# Tuning an antibody against an unannotated Actinomycetes protein

The target is an unannotated protein from an Actinomycetes bacterium, possibly a single domain of it: MDIDAVTGDRRAAASIQIETRGALNDVDEIAGIPGVDLLFVGPLDLSYALGIPRQFDHPEFLDALDTVITAGRKAGVPTGILAPTVDAARAYRARGFQFIALSSDSVLLATTIQASVAALTADEQ

The starting antibody Fv, with heavy (H:) and light (L:) chains each numbered sequentially: VH: QVQLQQSGAELARPGASVKLSCKASGYTFTDHGMQWLKQRPGQGLEWIGAIQISLNLPKFTQKFKDKATLTADKSSTTAYMQLSSLASEDSAVYYCARLRPKDKAFAYWGQGTTLTVSS VL: QAVVTQESALTTSPGETVTLTCRSSTGAVDDDNYANWVQEKPDHLFTGLIGGTSTRLPGVPARFSGSLIGDKAALIITGAQTEDEAIYFCALSYSGAWVFGGGTKLTVL

Predicted starting complex, target first:
């Protein structure tokens, strides 16, 4: 989700995705912007931005997560993250994220495709 | 090496607008924000605001939220500040500056742009 | 809103240690304020010295150090030199918004 600039006369509630090195570098400043209600991490995109794609146990990735969590706590802005499994969700909650988006659209799509293929193949036997 | 090159001196009339530029080089422009500061003659520095460049998110002090507009052009690696409804108190030297990420040091400064507002 | 207060002027002599202080109206200065020290020399020449309370920037002489002393941030110049005559600004961050002090004019006689 993208945020539009907020004027002093009106406030838009917004979720800001911290998924670039620039956003990570500026996360304290972003959390302090009026109208920002959530800092959200997409782990895949963040891992690519850090040059460690899909390495979710990498110390630099985990440090980035802690940077976001700390920025949110200091500013009184909740933090969230996408978790592909219940185990990941538990780990992210324990680390300090308050909003956990569970399930990936790609997991649901793959599961549905596999079930559909199995049904069609069984009919042809 | 990081360099911030600001646009040249401006002379404007009261009520006009002016757009100041800050051309950045020597680093990945979208990895960092840009700070803007004001110094009136014989006075101290005043923080106007900053723009988070990768997300295009400006932030201002309350004093400047209706005076200044911050933008950036990623393709030319240039940050801009527009000042509107100019008055004599807007006569100042204006600086852009970039912070270092971890310690937030004001490590890199533009050379300043002098704005004179007179009738 | 927050006010950052510095001594308006200090005088020292070459070789002496001088301490400049930076006070926040909101309470004790801590590391979340990312205290900065910036030097202004004649003709509007600004040079960053310290960020993050105590981190000296590359090229800044070792005689400059930053710390927290009591409730304030401090810039300490150990063995002041005549070239250190300048105006020194403190800046404090409040959730990414910066407030500058009025500056301390340091005279080295």
């Amino acid at each position: 989700m993208d945020i539009d600039a907020v004027t002093g006369d009106r406030r838009a509630a917004a979720s800001i995705q911290i998924e670039t090195r620039g956003a990570l570098n500026d996360v304290d400043e972003i959390a302090g912007i009026p109208g920002v209600d959530l800092l959200f991490v997409g782990p895949l995109d963040l891992s690519y931005a850090l040059g460690i794609p899909r390495q979710f146990d990498h110390p630099e990735f985990l440090d980035a997560l802690d940077t976001v969590i700390t920025a949110g706590r200091k500013a009184g802005v909740p933090t969230g993250i996408l978790a592909p499994t219940v185990d990941a969700a538990r780990a992210y909650r324990a680390r300090g994220f308050q909003f956990i988006a569970l399930s990936s659209d790609s997991v649901l799509l793959a599961t549905t495709i596999q079930a559909s293929v199995a049904a069609l193949t069984a009919d042809e036997q | 090496q990081v360099q911030l090159q600001q646009s040249g001196a401006e002379l404007a009339r009261p009520g006009a607008s002016v757009k100041l530029s800050c051309k950045a080089s020597g680093y990945t422009f979208t990895d960092h924000g840009m700070q803007w500061l004001k110094q009136r003659p014989g006075q101290g520095l005043e923080w106007i605001g900053a723009i988070q460049i990768s997300l295009n998110l400006p932030k201002f002090t309350q004093k400047f939220k209706d005076k200044a507009t911050l933008t950036a052009d990623k393709s030319s690696t240039t940050a801009y500040m527009q000042l509107s409804s100019l008055a004599s108190e807007d006569s100042a030297v204006y600086y852009c500056a970039r912070l270092r990420p971890k310690d937030k040091a004001f490590a890199y400064w533009g050379q300043g742009t002098t704005l004179t507002v007179s009738s | 809103q927050a006010v950052v207060t510095q001594e308006s002027a200090l005088t020292t002599s070459p070789g002496e240690t001088v301490t400049l202080t930076c006070r926040s109206s909101t309470g004790a200065v801590d590391d979340d304020n990312y205290a900065n020290w910036v030097q202004e020399k004649p003709d509007h020449l600004f040079t960053g010295l310290i960020g993050g309370t105590s981190t000296r920037l590359p090229g800044v002489p070792a005689r400059f150090s930053g710390s927290l002393i009591g409730d304030k941030a401090a810039l300490i110049i150990t063995g002041a030199q005549t070239e250190d005559e300048a105006i020194y600004f403190c800046a404090l961050s409040y959730s990414g918004a910066w407030v500058f002090g009025g500056g301390t004019k340091l005279t080295v006689l």

All structures and outcomes here are computed predictions, not laboratory measurements.

## 1. H:S54D + H:L99R

H:S54, in CDR-H2, hydrogen-bonds to the target's T20 (unprefixed residues are always the target's). H:L99, in CDR-H3, only grazes E29. Against the starting design, this pair is predicted to make a better binder, and it becomes the incumbent.

H:D54 keeps the hydrogen bond and also nestles against T20, while H:R99 forms a salt bridge with E29. Giving that acid a positive partner is a plausible source of the gain, though neither substitution is tried alone.

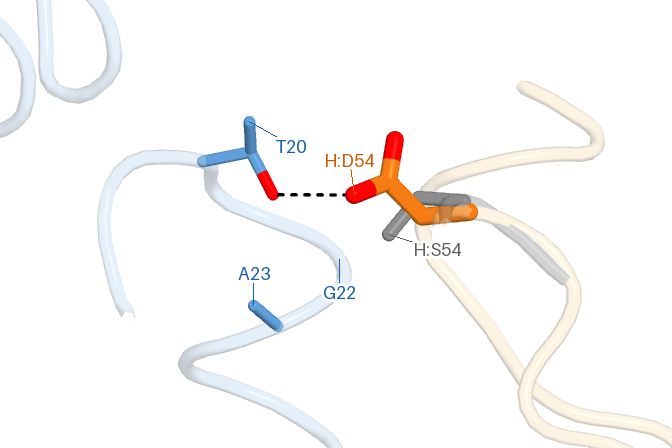
H:S54D near T20, G22 and A23, with the old side chain in gray, the new one in orange and target residues in blue. The close-ups each come from a single predicted structure, whose polar contacts are dashed; the discussion ignores those that don't recur across predictions.

## 2. L:D32V + L:Y34K

Both CDR-L1 residues engage K74, L:D32 through packing and a salt bridge, L:Y34 through a hydrogen bond. The pair pushes predicted binding downward, so the incumbent stays.

Valine still rests against K74 but cannot pair with its charge, and L:K34 brings another positive charge close by. Trading attraction for repulsion probably explains the loss.

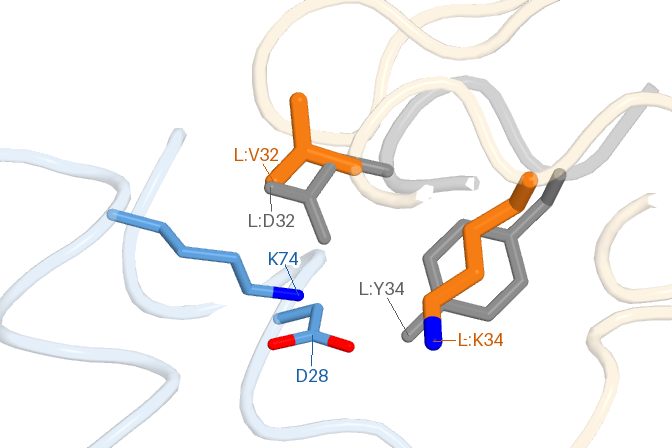
L:D32V + L:Y34K with the target's D28 and K74.

## 3. H:Q52A

H:Q52, in CDR-H2, hydrogen-bonds to D26 and the G22 backbone, and lies against D26 and I30. Following the substitution, modelled binding is enhanced, and this variant takes over as incumbent.

Alanine gives up the hydrogen bonds but keeps the packing. Nearby, H:D54 now meets G22 and H:L55 meets A23. A smaller side chain seems to let the loop settle more snugly against this helical surface.

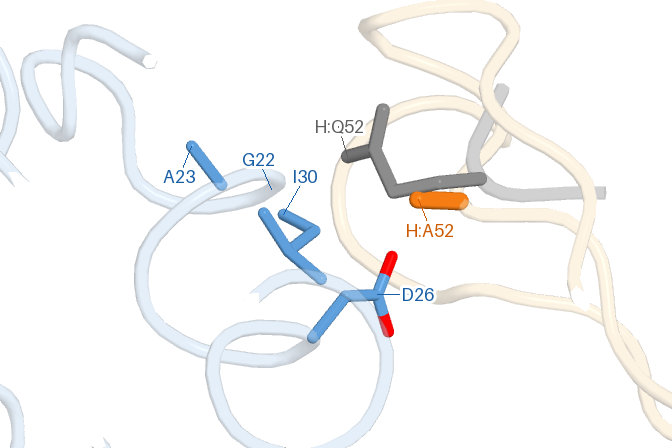
H:Q52A with the target's G22, A23, D26 and I30.

## 4. H:A52R + H:L55W

H:A52 sits against D26 and I30, and H:L55 against A23 and I30. The predicted binding outlook is strongly negative, and the variant is dropped.

The prediction yields no reliable bound arrangement, so there are no new contacts to read. Both replacements are much larger, which suggests crowding at one or both positions.

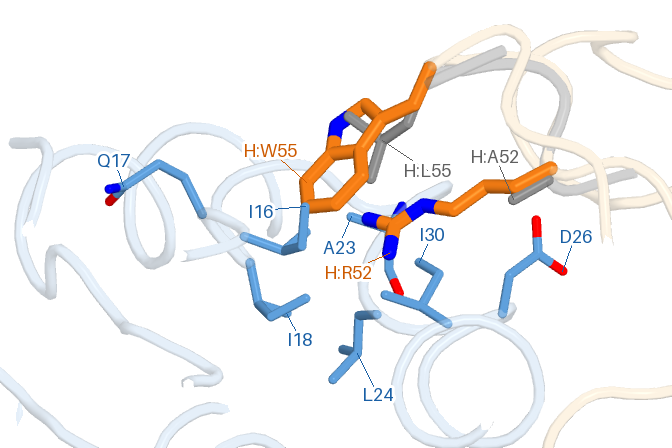
H:A52R + H:L55W laid onto the earlier design's pose, near the target's A23, D26 and I30.

## 5. H:P101D

H:P101, in CDR-H3, rests on N25. Against the incumbent, aspartate is predicted to leave binding essentially unchanged, and it is not kept.

H:D101 packs against N25 and hydrogen-bonds to it, and H:R99 reaches the N25 backbone. Meanwhile L:Y34 loses its hydrogen bond to K74. These changes may offset one another.

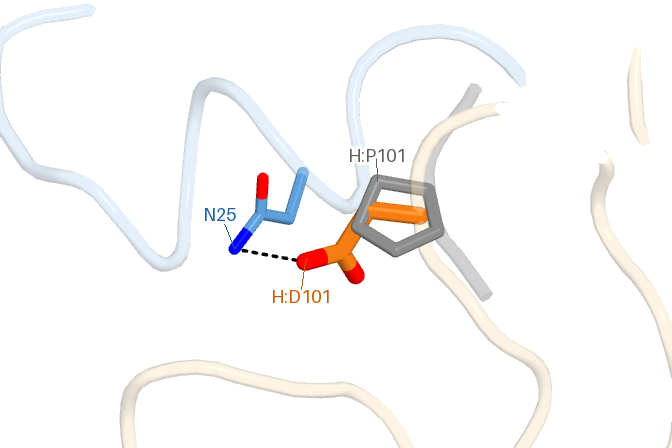
H:P101D with the target's N25.

## 6. H:I51V + H:L55I

H:I51 only brushes D26, while H:L55 lies against A23 and I30. These conservative CDR-H2 substitutions push computed binding downward and are discarded.

H:V51 remains peripheral. H:I55 holds I30 but loses A23, and H:D54 slips off G22. Isoleucine branches closer to the backbone than leucine and may fit less well, although the valine could also contribute.

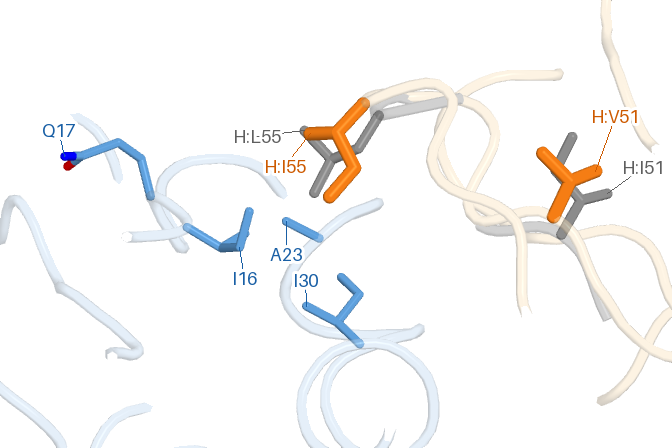
H:I51V + H:L55I with the target's I16, Q17, A23 and I30.

## 7. L:D32G

In the incumbent, L:D32 forms a salt bridge with R73 and leans on K74. With glycine there, predicted binding is about the same, so the aspartate stays.

The glycine backbone hydrogen-bonds to K74, while the salt bridge and the bond from L:Y34 to K74 disappear. That these losses are tolerated points to the added lysine as the likelier problem in variant 2.

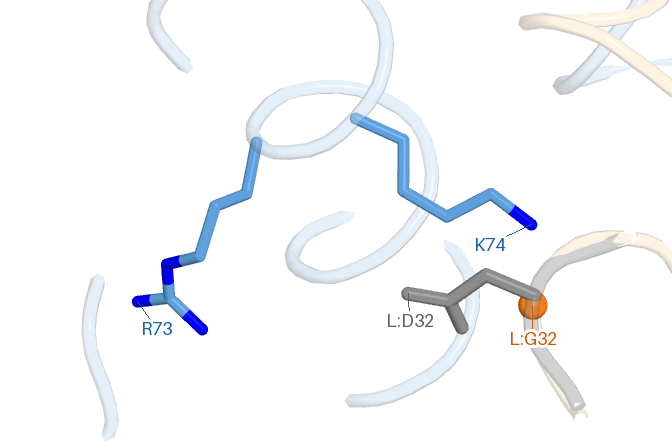
L:D32G with the target's R73 and K74.

## 8. H:H32E + H:P101H

H:H32, in CDR-H1, skims N25 and D26, and H:P101 rests on N25. The modelled outlook for binding is sharply negative, and the incumbent stands.

H:H101 still contacts N25. H:E32 packs against N25 and hydrogen-bonds to it, but also places a negative charge beside D26. That repulsion is the leading suspect, though the bulkier histidine may share the blame.

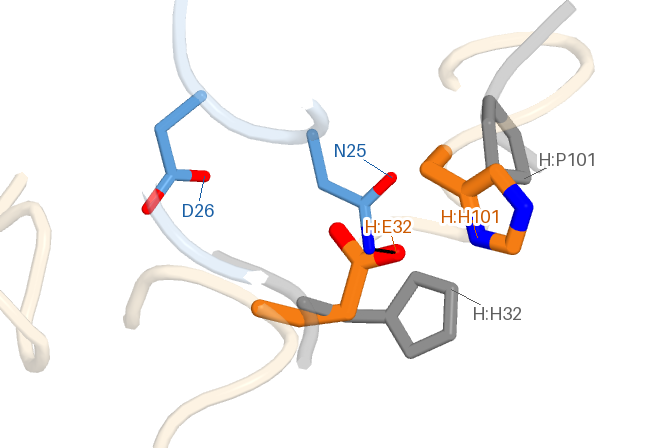
H:H32E + H:P101H with the target's N25 and D26.

## 9. L:G96A

L:G96, in CDR-L3, makes only glancing contact with D28 and E29. Against the incumbent, alanine is expected to give an equivalent binder, and it is not adopted.

The new methyl group touches both acids, while H:K59 loses contact with I33. A small nonpolar group probably has little to offer these charged residues.

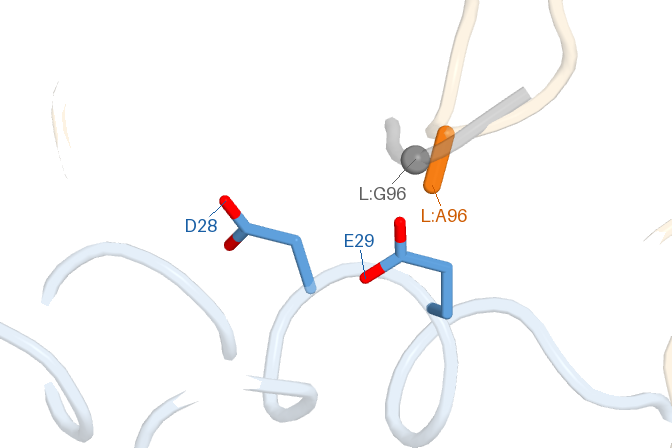
L:G96A with the target's D28 and E29.

## 10. H:K104R + L:A97S

H:K104, in CDR-H3, lies against D28 and forms a salt bridge with it. L:A97, in CDR-L3, has no lasting contact with the target. Together the substitutions push predicted binding upward, making this the incumbent.

H:R104 keeps the salt bridge, H:R99 gains a hydrogen bond to the N25 backbone, and L:S97 stays off the target. Arginine's broad charged tip may suit D28, but an indirect effect of the serine is also possible.

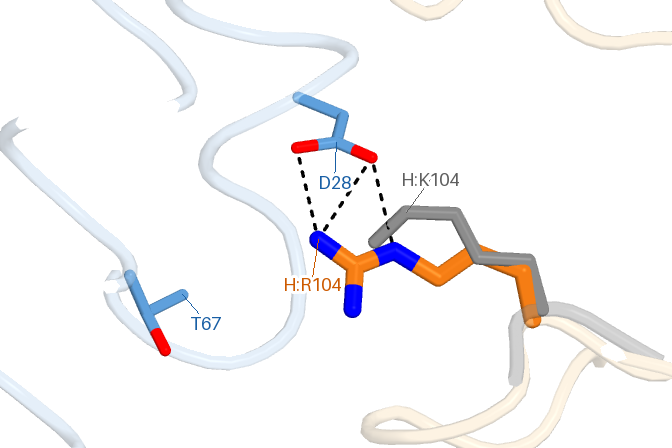
H:K104R with the target's D28 and T67.

## 11. H:P58L + L:D32N

H:P58, in CDR-H2, grazes I33. L:D32 now leans on K74 and hydrogen-bonds to it through backbone. Following both substitutions, computed binding is effectively unaltered, and neither is kept.

Leucine remains marginal, and asparagine reproduces the K74 contacts, again suggesting that the charge here is dispensable. H:K59 trades packing on E29 for a hydrogen bond to the G32 backbone.

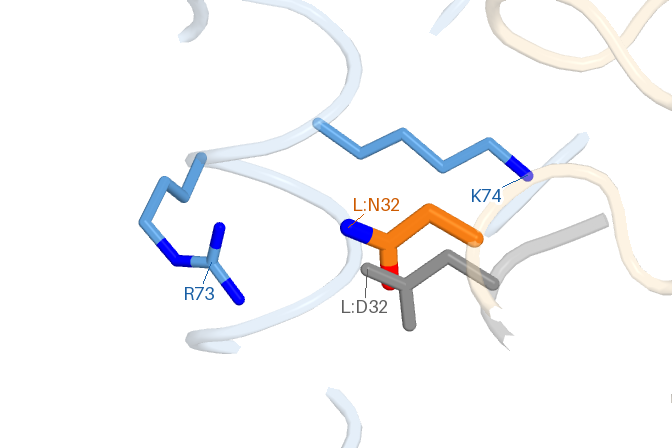
L:D32N with the target's R73 and K74.

## 12. H:A52E + H:L55S

H:A52 contacts D26 and I30, and H:L55 covers A23. The predicted binding outlook is much poorer, so the variant is set aside.

H:E52 presses against G22, A23, D26 and I30 and hydrogen-bonds to the A23 backbone, but its charge sits close to D26. H:S55 merely brushes I3. H:D54 also loses G22, and H:R99 loses the N25 backbone. Repulsion and lost hydrophobic packing likely outweigh the added contacts.

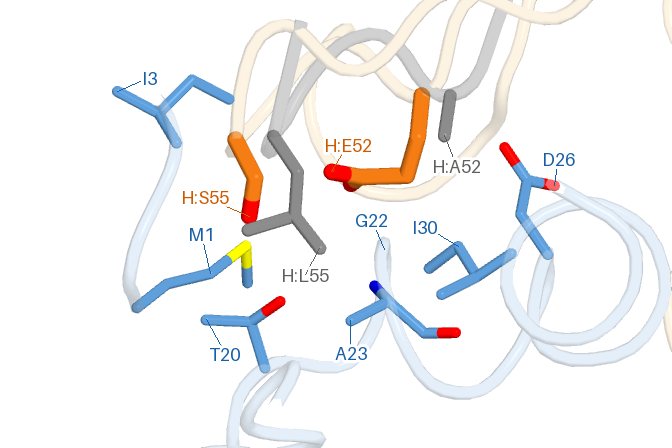
H:A52E + H:L55S near the target's I3, G22, A23, D26 and I30.

## 13. H:A50M + H:R104G

H:A50, in CDR-H2, hardly reaches E29, while H:R104 pairs with D28. Against the incumbent, the variant is predicted to bind about equally well and is not carried forward.

Glycine forfeits the salt bridge, but methionine packs against D26 and E29. H:D54 also settles onto T20, and H:K59 hydrogen-bonds to the E29 backbone. Either these gains compensate, or the salt bridge matters only modestly.

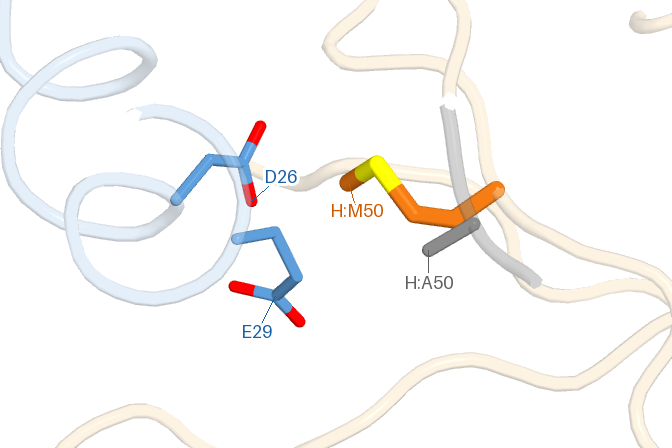
H:A50M with the target's D26 and E29.

## 14. H:T30R + H:D54N

H:T30, in CDR-H1, skims G22. H:D54 hydrogen-bonds to T20 and touches G22. The pair moves predicted binding neither way, so the incumbent remains.

The arginine stays peripheral, while asparagine keeps the aspartate's contacts and adds packing on T20. This position appears to need hydrogen bonding more than charge.

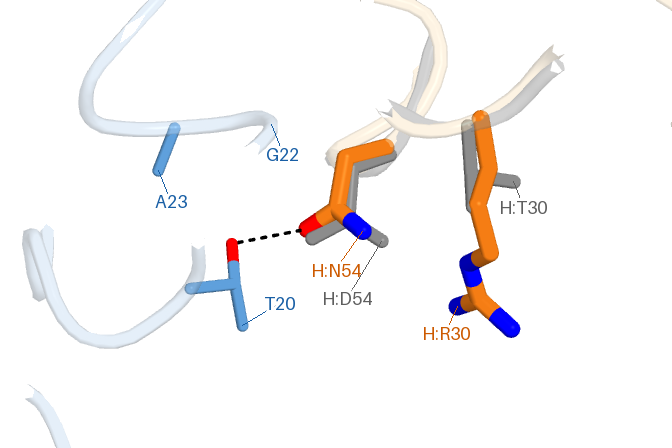
H:T30R + H:D54N with the target's T20, G22 and A23.

## 15. H:D31E + H:A52G

H:D31, in CDR-H1, lies against R21 and hydrogen-bonds to N25 through backbone. H:A52 contacts D26 and I30. Following these substitutions, modelled binding is reduced, and the variant is dropped.

Glutamate preserves the aspartate's contacts, but glycine loses I30 and scarcely reaches D26. The missing methyl group is the likelier cause, perhaps along with a floppier loop.

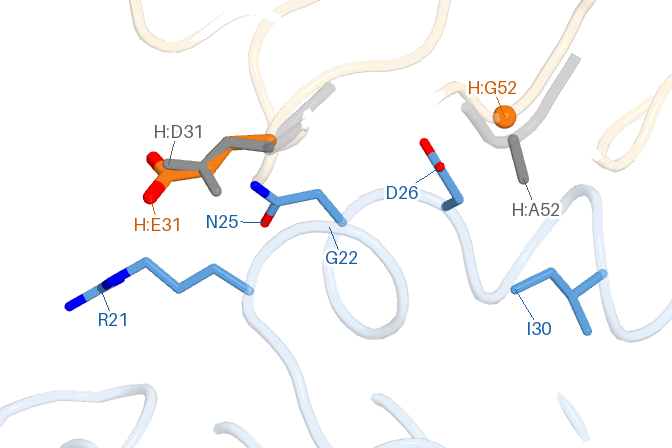
H:D31E + H:A52G with the target's R21, G22, N25, D26 and I30.

## The resulting design

The best design is variant 10, carrying H:Q52A + H:S54D + H:L99R + H:K104R + L:A97S. It is predicted to bind far better than the start, with a confidently modelled interface.

Its sequence: VH: QVQLQQSGAELARPGASVKLSCKASGYTFTDHGMQWLKQRPGQGLEWIGAIAIDLNLPKFTQKFKDKATLTADKSSTTAYMQLSSLASEDSAVYYCARRRPKDRAFAYWGQGTTLTVSS VL: QAVVTQESALTTSPGETVTLTCRSSTGAVDDDNYANWVQEKPDHLFTGLIGGTSTRLPGVPARFSGSLIGDKAALIITGAQTEDEAIYFCALSYSGSWVFGGGTKLTVL

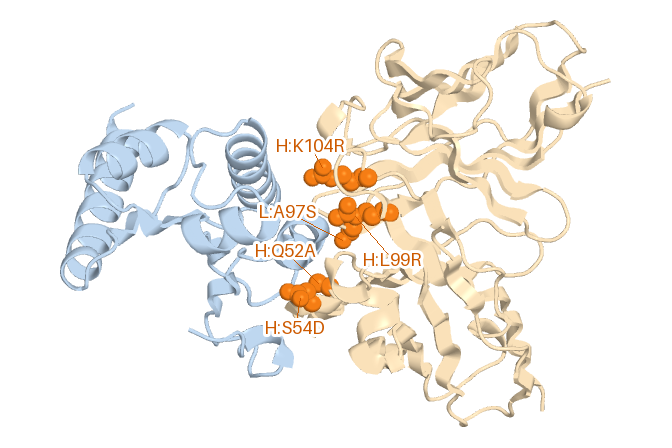
The final complex, with the target in pale blue, the binder in pale orange and side chains that differ from the start as orange spheres.

## What this target wants

The predictions favor a close CDR-H2 fit against the target's helical surface. Alanine at H:52, against D26 and I30, is the only gain traced to a single substitution. Around it, the favored design has a small hydrogen-bonding side chain at H:54 for T20, leucine at H:55 for A23, and leucine at H:57 for I16, I30 and I33. CDR-H1 adds backbone hydrogen bonds to N25 and D26.

Positive CDR-H3 side chains complement the target's acids: H:R99 pairs with E29, H:K102 with D63 and H:R104 with D28, although that last bridge may be replaceable. L:32 is more forgiving, accepting aspartate, asparagine or glycine.

The predictions disfavor acids near D26, a positive charge beside K74, and combinations that enlarge, strip down or reshape H:52 and H:55. Extra hydrogen bonds alone are not enough: some of the poorest predicted binders gain them while bringing like charges together.